Mutations at the interface of a nanobody designed against a plasmid maintenance system killer protein

The target is the bacterial protein known as plasmid maintenance system killer.

Target sequence: MIRSWRNAASRKLWEGHPSNQFRGLDVEAAIDLLLALNAAKTLQDLSPLRSVGLHKLKGERSKQWAMTVNDRWRICFEFRKGDAFDVEIVDYHKG

Starting nanobody, numbered sequentially along the chain rather than by an antibody scheme: QWQLVESGGGLVQAGGSLRLSCTASGRTSSIKVTGWYRQTAGNEREWVAYILRSGLTMYADSVKGRFTISRDNAKNTVYLQMNSLKPEDTAVYYCAASDDRRAVLSPNGAFDSWGQGTPVTVSS

Structure prediction before any mutation:
């Protein structure tokens, strides 16, 4: 289950109020991925893994996993014992 | 509005397999989620699996690893492949659809349209 958000913009998107800062984000695909993340009890539940590009991040984000929404938009999160934490919608296009 | 027609139910021995089909007609482009539910006598319907418009799938714990939901957009058909069937899988299986993907947050079936059901019996 999703337990926490990195920022208010990401939480508000989940609540159905997408910010203008998410330019080019496929909002419907993002919400579908968040629904799957909320329902997941293990990372294997995030099916199909190939199409979502699920992978562990490196460096400063080494505790985080990422899923691809579209283009350079990602959903980043920590995952522990069936719960997702610090969920964030990130534009890797800007770094 | 959508019309949903299920097929593929029947009698099968434990350990066997069945494939259920749910064919949609009407304004099928508005469907955001399709799901399978099942119901045993005297109980409420329980969710089995969902497939979202994006292609993402979700499964109830009782069927994970045994059941697979899939979609053929050209035929407007969603399938439930049921493997390693157990007597406790005996139920009437219902297809459901919604134009609101948040319907998956209400496991007792806040779906807009339902099929008539297809019975599945798994004998020991």
């Amino acid at each position: 289950m999703i337990r926490s958000w990195r920022n208010a913009a990401s939480r508000k998107l989940w609540e159905g109020h997408p910010s203008n800062q998410f330019r080019g984000l496929d909002v419907e695909a993002a919400i579908d991925l968040l629904l799957a993340l909320n329902a997941a009890k293990t990372l294997q539940d995030l099916s199909p893994l190939r199409s979502v590009g699920l992978h562990k991040l490196k460096g400063e984000r080494s505790k985080q996993w990422a899923m691809t929404v579209n283009d350079r938009w990602r959903i980043c999160f920590e995952f522990r014992k069936g719960d997702a934490f610090d969920v964030e919608i990130v534009d890797y296009h800007k770094g | 509005q959508w019309q949903l027609v299920e097929s593929g139910g029947g009698l099968v021995q434990a350990g066997g397999s069945l494939r259920l089909s749910c064919t949609a007609s009407g304004r099928t482009s508005s469907i955001k989620v399709t799901g399978w539910y099942r119901q045993t006598a005297g109980n409420e319907r329980e969710w089995v699996a969902y497939i979202l418009r994006s292609g993402l799938t979700m499964y109830a714990d009782s069927v994970k690893g045994r059941f697979t939901i899939s979609r053929d957009n050209a035929k407007n058909t969603v399938y439930l492949q049921m493997n390693s069937l157990k007597p406790e899988d005996t139920a009437v299986y219902y297809c459901a659809a919604s134009d609101d993907r948040r319907a998956v947050l209400s496991p007792n079936g806040a779906f807009d349209s339902w099929g008539q059901g297809t019975p599945v019996t798994v004998s020991s």

All structures and effects described here are computed predictions, and none has been measured in the laboratory.

(1) The first mutant carries p.Leu105Tyr in CDR3, which is predicted to weaken binding greatly relative to the starting nanobody. Leu105 rests against target Leu35, whereas the tyrosine mutant cannot be placed reliably on the target. The larger ring may not fit, and the starting nanobody remains the working design.

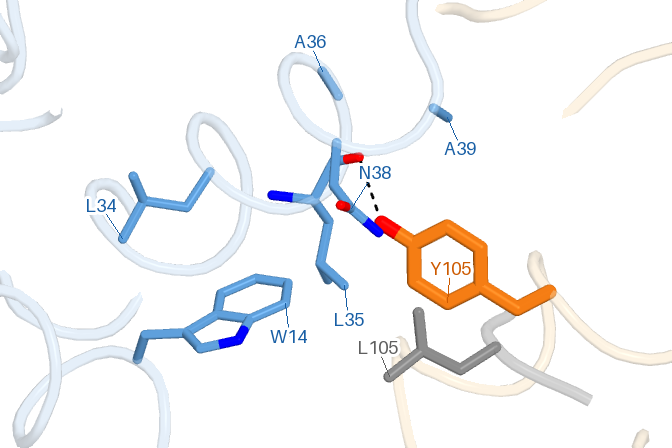
The site of p.Leu105Tyr, with the old side chain in gray, the new one in orange and target residues, including Trp14, Leu35 and Asn38, in blue. Only one of the repeated predictions is pictured each time, with dashes for its possible hydrogen bonds; a bond that most other predictions lack is treated as absent in the text.

(2) At the same position, p.Leu105Phe is also predicted to weaken binding sharply. No dependable arrangement replaces leucine's contact with target Leu35. Since phenylalanine lacks tyrosine's hydroxyl, the bulk or shape of the ring is the likelier difficulty in both mutants.

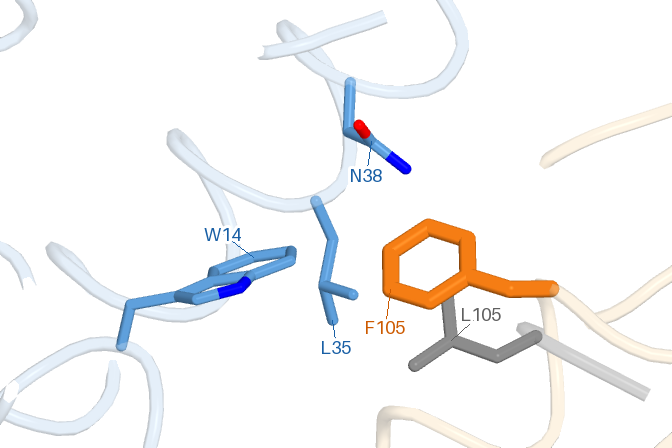
Mutation p.Leu105Phe beside target Trp14, Leu35 and Asn38.

(3) The neighbouring CDR3 mutation p.Val104Ile leaves predicted binding essentially unchanged. Both side chains lie against target Leu35, so the extra carbon finds no new partner, while binder Ser54 loses its packing against target Asp32. The working design keeps valine.

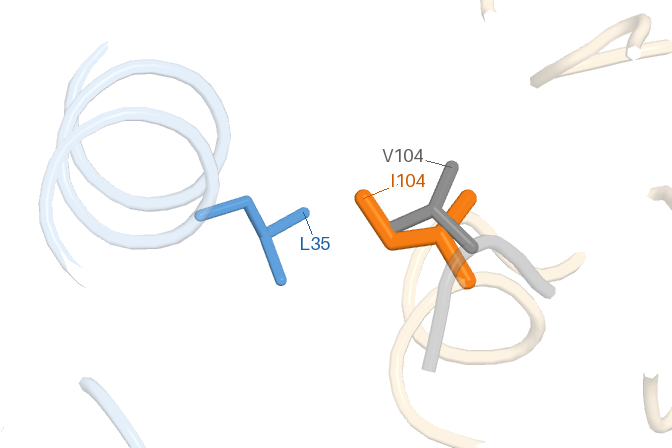
Mutation p.Val104Ile with target Leu35.

(4) Also in CDR3, p.Arg101Tyr is predicted to weaken binding. Arg101 lies along target Glu28, Ile31, Asp32 and Leu35 and forms salt bridges with both acids. The mutant has no trustworthy bound structure, plausibly because neutral tyrosine cannot replace those charge pairs.

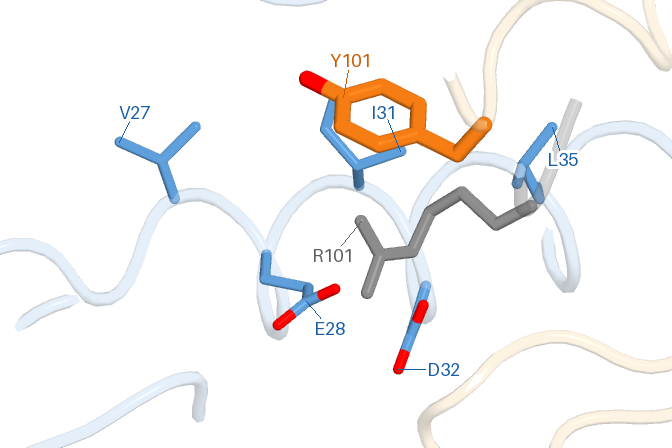
Mutation p.Arg101Tyr among target Glu28, Ile31, Asp32 and Leu35.

(5) Weaker binding is predicted for p.Ser54Asn in CDR2. Ser54 sits against target Asp32 and forms a hydrogen bond with it, but the mutant's placement is uncertain. Asparagine can also donate hydrogen bonds, so its longer reach and different geometry may be what suits this site poorly.

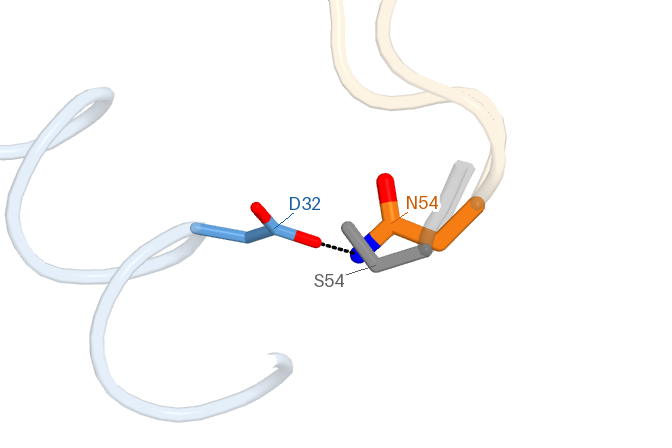
Mutation p.Ser54Asn with target Asp32.

(6) The CDR2 mutation p.Leu52Arg is predicted to weaken binding severely. Leu52 lies against target Asp32, and although arginine might in principle pair with that acid, no reliable complex emerges. The position may need nonpolar packing more than a complementary charge.

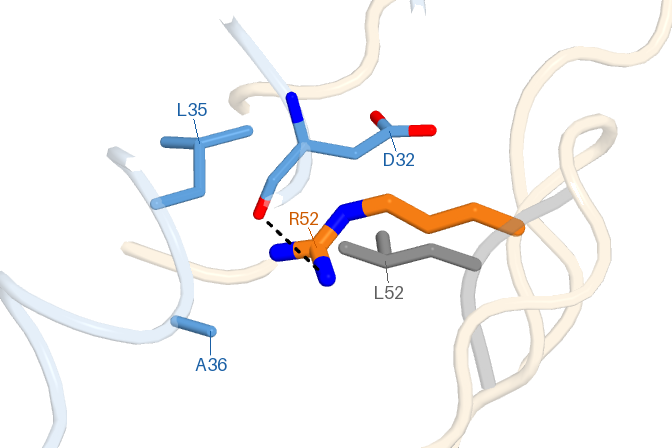
Mutation p.Leu52Arg beside target Asp32, Leu35 and Ala36.

(7) Introducing the opposite charge with p.Leu52Glu likewise weakens predicted binding greatly. The mutant's contacts cannot be assigned, but a carboxylate in leucine's place could repel target Asp32. The poor showing of both charges suggests a cost to burying either here.

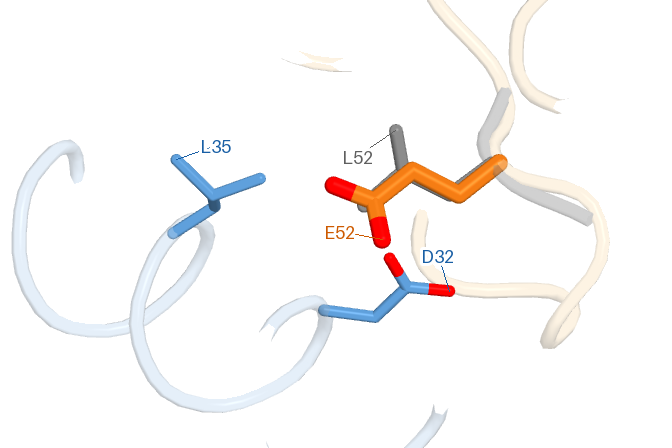
The p.Leu52Glu mutant laid onto the working design's pose, with target Asp32 and Leu35.

(8) In CDR3, p.Leu105Asp is predicted to weaken binding. Aspartate is a poor partner for target Leu35, which leucine touches, and the mutant has no well-defined position. The loss is milder than with either ring, suggesting that excess bulk costs more here than charge.

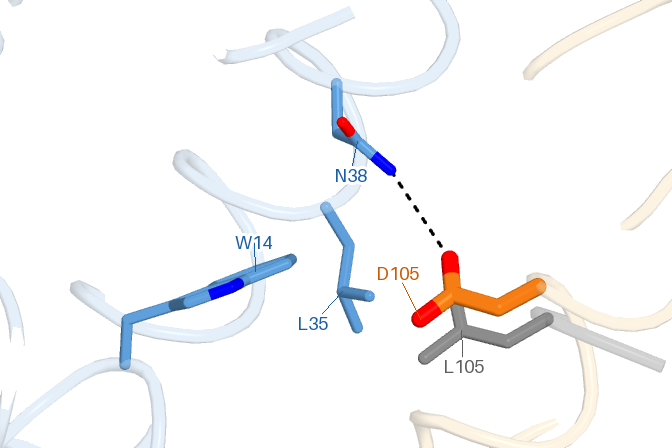
Mutation p.Leu105Asp near target Trp14, Leu35 and Asn38.

(9) With p.Leu56Asn in CDR2, binding is expected to be much weaker. Leu56 covers target Asp32 and Leu33, whereas the mutant cannot be positioned with confidence. Asparagine is roughly similar in size, which points to lost hydrophobicity as the cause.

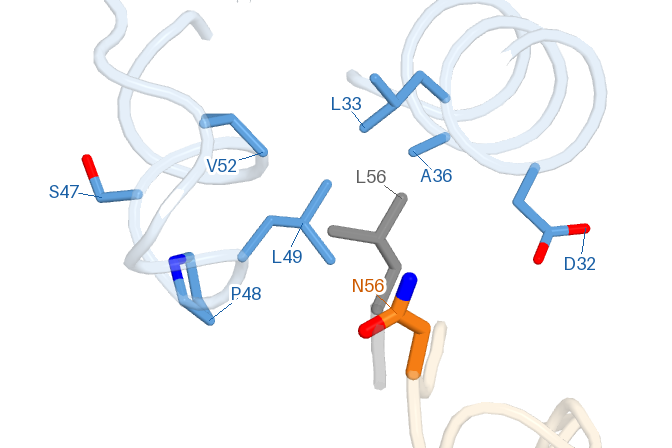
Mutation p.Leu56Asn among target residues including Asp32, Leu33, Ala36 and Leu49.

(10) The mutation p.Arg101Ile is predicted to weaken binding substantially. Short, branched and uncharged, isoleucine cannot reproduce arginine's salt bridges to target Glu28 and Asp32. Its own contacts remain unresolved, but hydrophobicity alone appears insufficient, even with target Ile31 and Leu35 nearby.

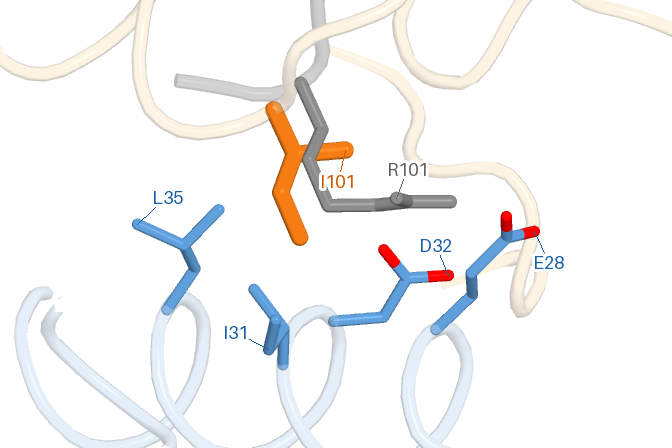
Mutation p.Arg101Ile with target Glu28, Ile31, Asp32 and Leu35.

(11) In CDR2, p.Leu52Phe is predicted to strengthen binding. Phenylalanine keeps leucine's contact with target Asp32 and also reaches Leu35, so the gain probably comes from covering more nonpolar surface on the helix. Elsewhere, binder Ser54 loses its packing against target Asp32, and binder Asp61 comes close to the like charge of target Asp45. This mutant becomes the working design.

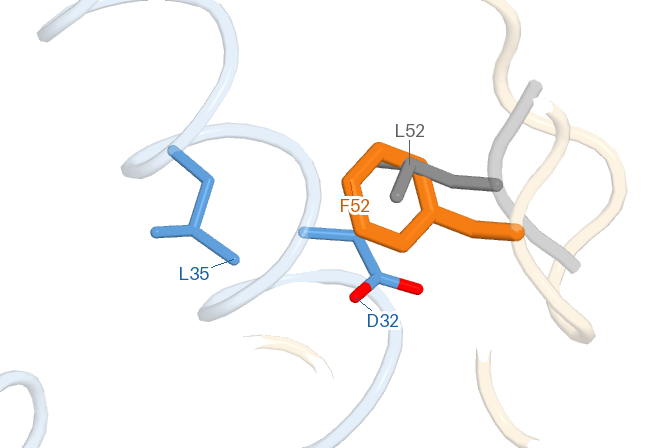
Mutation p.Leu52Phe beside target Asp32 and Leu35.

(12) Stronger binding is predicted for the adjacent mutation p.Arg53Ser. Arg53 forms a salt bridge with target Glu28, which serine only grazes, and binder Lys64 also stops packing against target Asp45. These lost contacts do not explain the improvement. Ser53 is carried forward alongside Phe52.

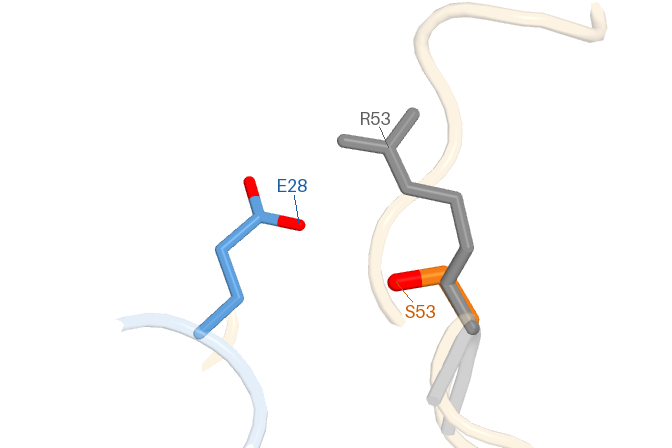
Mutation p.Arg53Ser with target Glu28.

(13) The mutation p.Ser54Thr is predicted to strengthen binding further. Threonine preserves the hydrogen bond to target Asp32 and adds packing against Glu28 and Ala29. Unlike asparagine, it holds a hydroxyl at serine's distance from the backbone, while its methyl group probably fills adjoining space. Thr54 joins the working design.

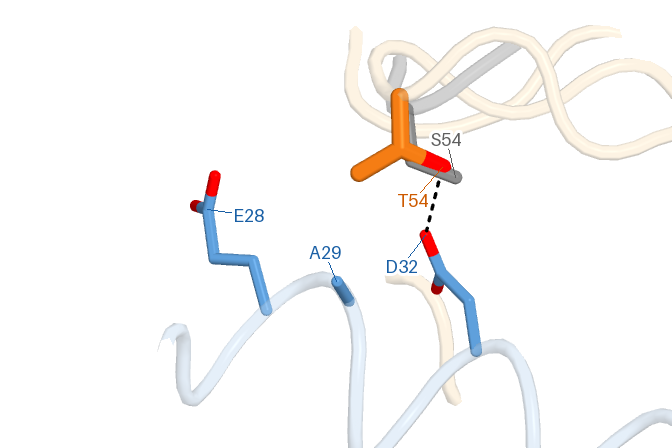
Mutation p.Ser54Thr near target Glu28, Ala29 and Asp32.

(14) Predicted binding weakens sharply with p.Leu56Glu. In the working design, Leu56 touches target Asp32, Leu33 and Leu49, but glutamate retains only Asp32. It thus gives up the hydrophobic partners and sets one acid against another, both likely penalties. The mutation is not kept.

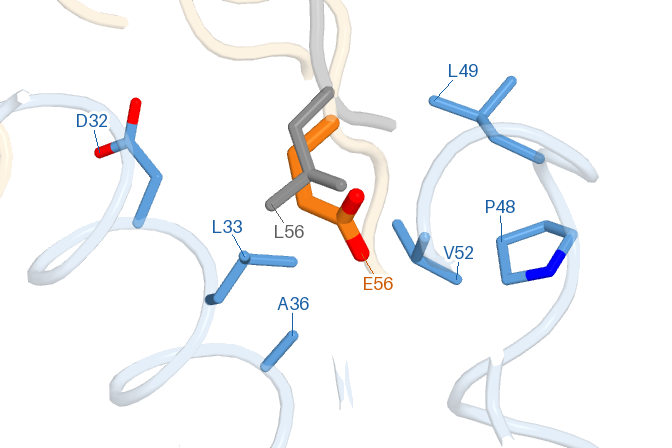
Mutation p.Leu56Glu among target residues including Asp32, Leu33 and Leu49.

(15) One position further along CDR2, p.Thr57Leu has no appreciable effect on predicted binding. Threonine and leucine each make only glancing contact with target Leu49, so the added hydrophobic surface seems to go unused. Thr57 stays.

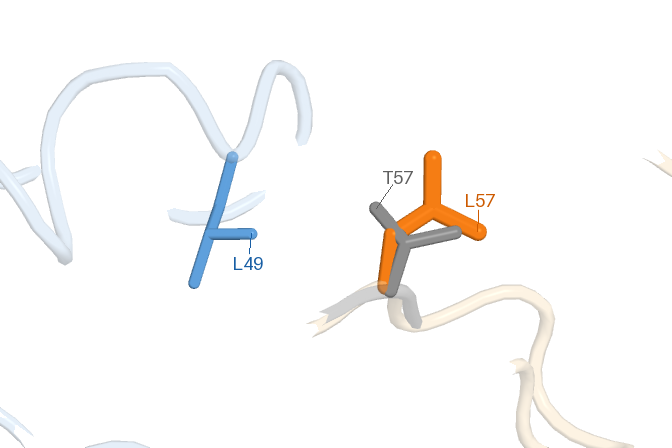
Mutation p.Thr57Leu with target Leu49.

(16) The mutation p.Phe52Asn is predicted to weaken binding greatly. It removes the ring that spans target Asp32 and Leu35, leaving no credible bound arrangement. Together with the arginine and glutamate mutants, this suggests that position 52 needs a sizeable nonpolar side chain, and Phe52 is retained.

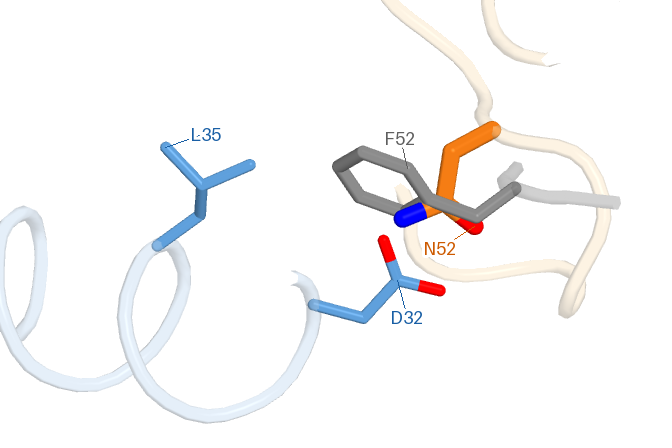
Mutation p.Phe52Asn beside target Asp32 and Leu35.

(17) An exchange of isomers, p.Leu56Ile, is predicted to strengthen binding. Isoleucine keeps the contacts with target Asp32 and Leu33 and trades Leu49 for Ala29, while binder Leu105 loses a contact with target Trp14. Branching nearer the backbone may fit the helix better while preserving the hydrophobicity that asparagine and glutamate lack. Ile56 enters the working design.

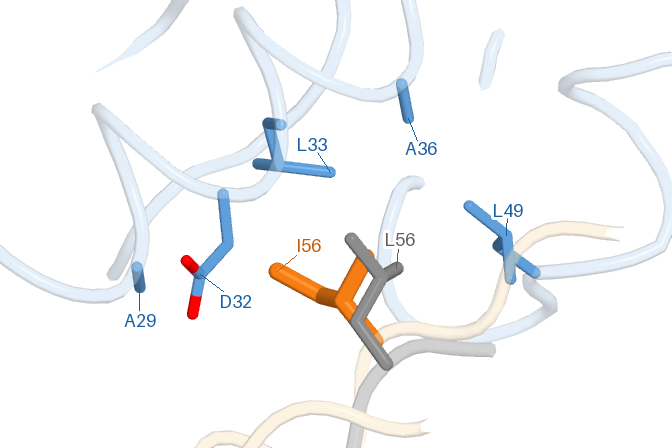
Mutation p.Leu56Ile among target Ala29, Asp32, Leu33, Ala36 and Leu49.

(18) For p.Arg101Leu, the prediction is much weaker binding. Leucine cannot form arginine's salt bridges with target Glu28 and Asp32, and the mutant's placement is unreliable. As with tyrosine and isoleucine, the missing positive charge is a probable cause, and Arg101 stays.

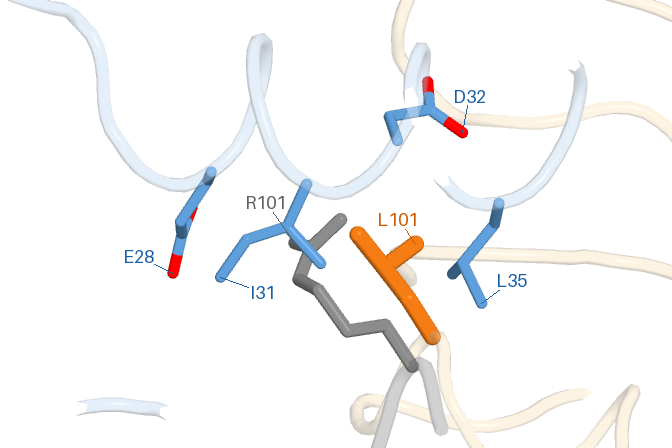
Mutation p.Arg101Leu with target Glu28, Ile31, Asp32 and Leu35.

The best design of the series is mutant 17, which combines p.Leu52Phe, p.Arg53Ser, p.Ser54Thr and p.Leu56Ile, all in CDR2. Its interface is modelled with confidence, and it is predicted to bind far more strongly than the starting nanobody.

Final sequence: QWQLVESGGGLVQAGGSLRLSCTASGRTSSIKVTGWYRQTAGNEREWVAYIFSTGITMYADSVKGRFTISRDNAKNTVYLQMNSLKPEDTAVYYCAASDDRRAVLSPNGAFDSWGQGTPVTVSS

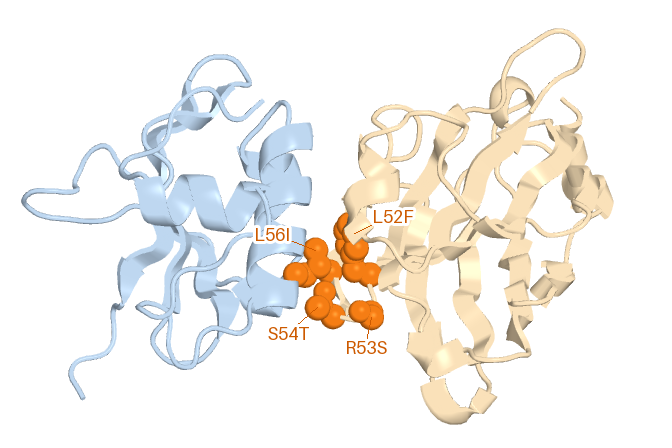
The whole final complex, with the target in pale blue, the binder in pale orange and the side chains that differ from the start as orange spheres.

The predictions favor a binder that meets both the acidic and the nonpolar parts of the target's helical surface from Glu28 to Ala36. In CDR3, they favor arginine at 101, which pairs with target Glu28 and Asp32 while lying along Ile31 and Leu35. Aliphatic side chains suit the rest of the contact with target Leu35, with leucine at 105 and either valine or isoleucine at 104. In CDR2, the preferences are a nonpolar ring at 52, threonine's hydroxyl and methyl at 54, and a branched hydrophobic residue at 56, where isoleucine outranks leucine. Serine is preferred to arginine at 53 for unclear reasons, and 57 accepts threonine or leucine.

Other contacts in the final model are untested by mutation. Binder Lys32, Asp61 and Lys64 form salt bridges with target Glu28, Lys41 and Asp45, respectively. Binder Met58 rests on target Leu35 and Ala36, and binder Arg102 forms a hydrogen bond with the backbone of target Trp14.

On the binder, the predictions argue against charged or amide side chains at 52, asparagine at 54, asparagine or glutamate at 56, uncharged replacements for Arg101, and aromatic rings or aspartate at 105. They favor keeping the CDR3 contacts intact while refining the nonpolar fit of CDR2 around its hydrogen bond to target Asp32.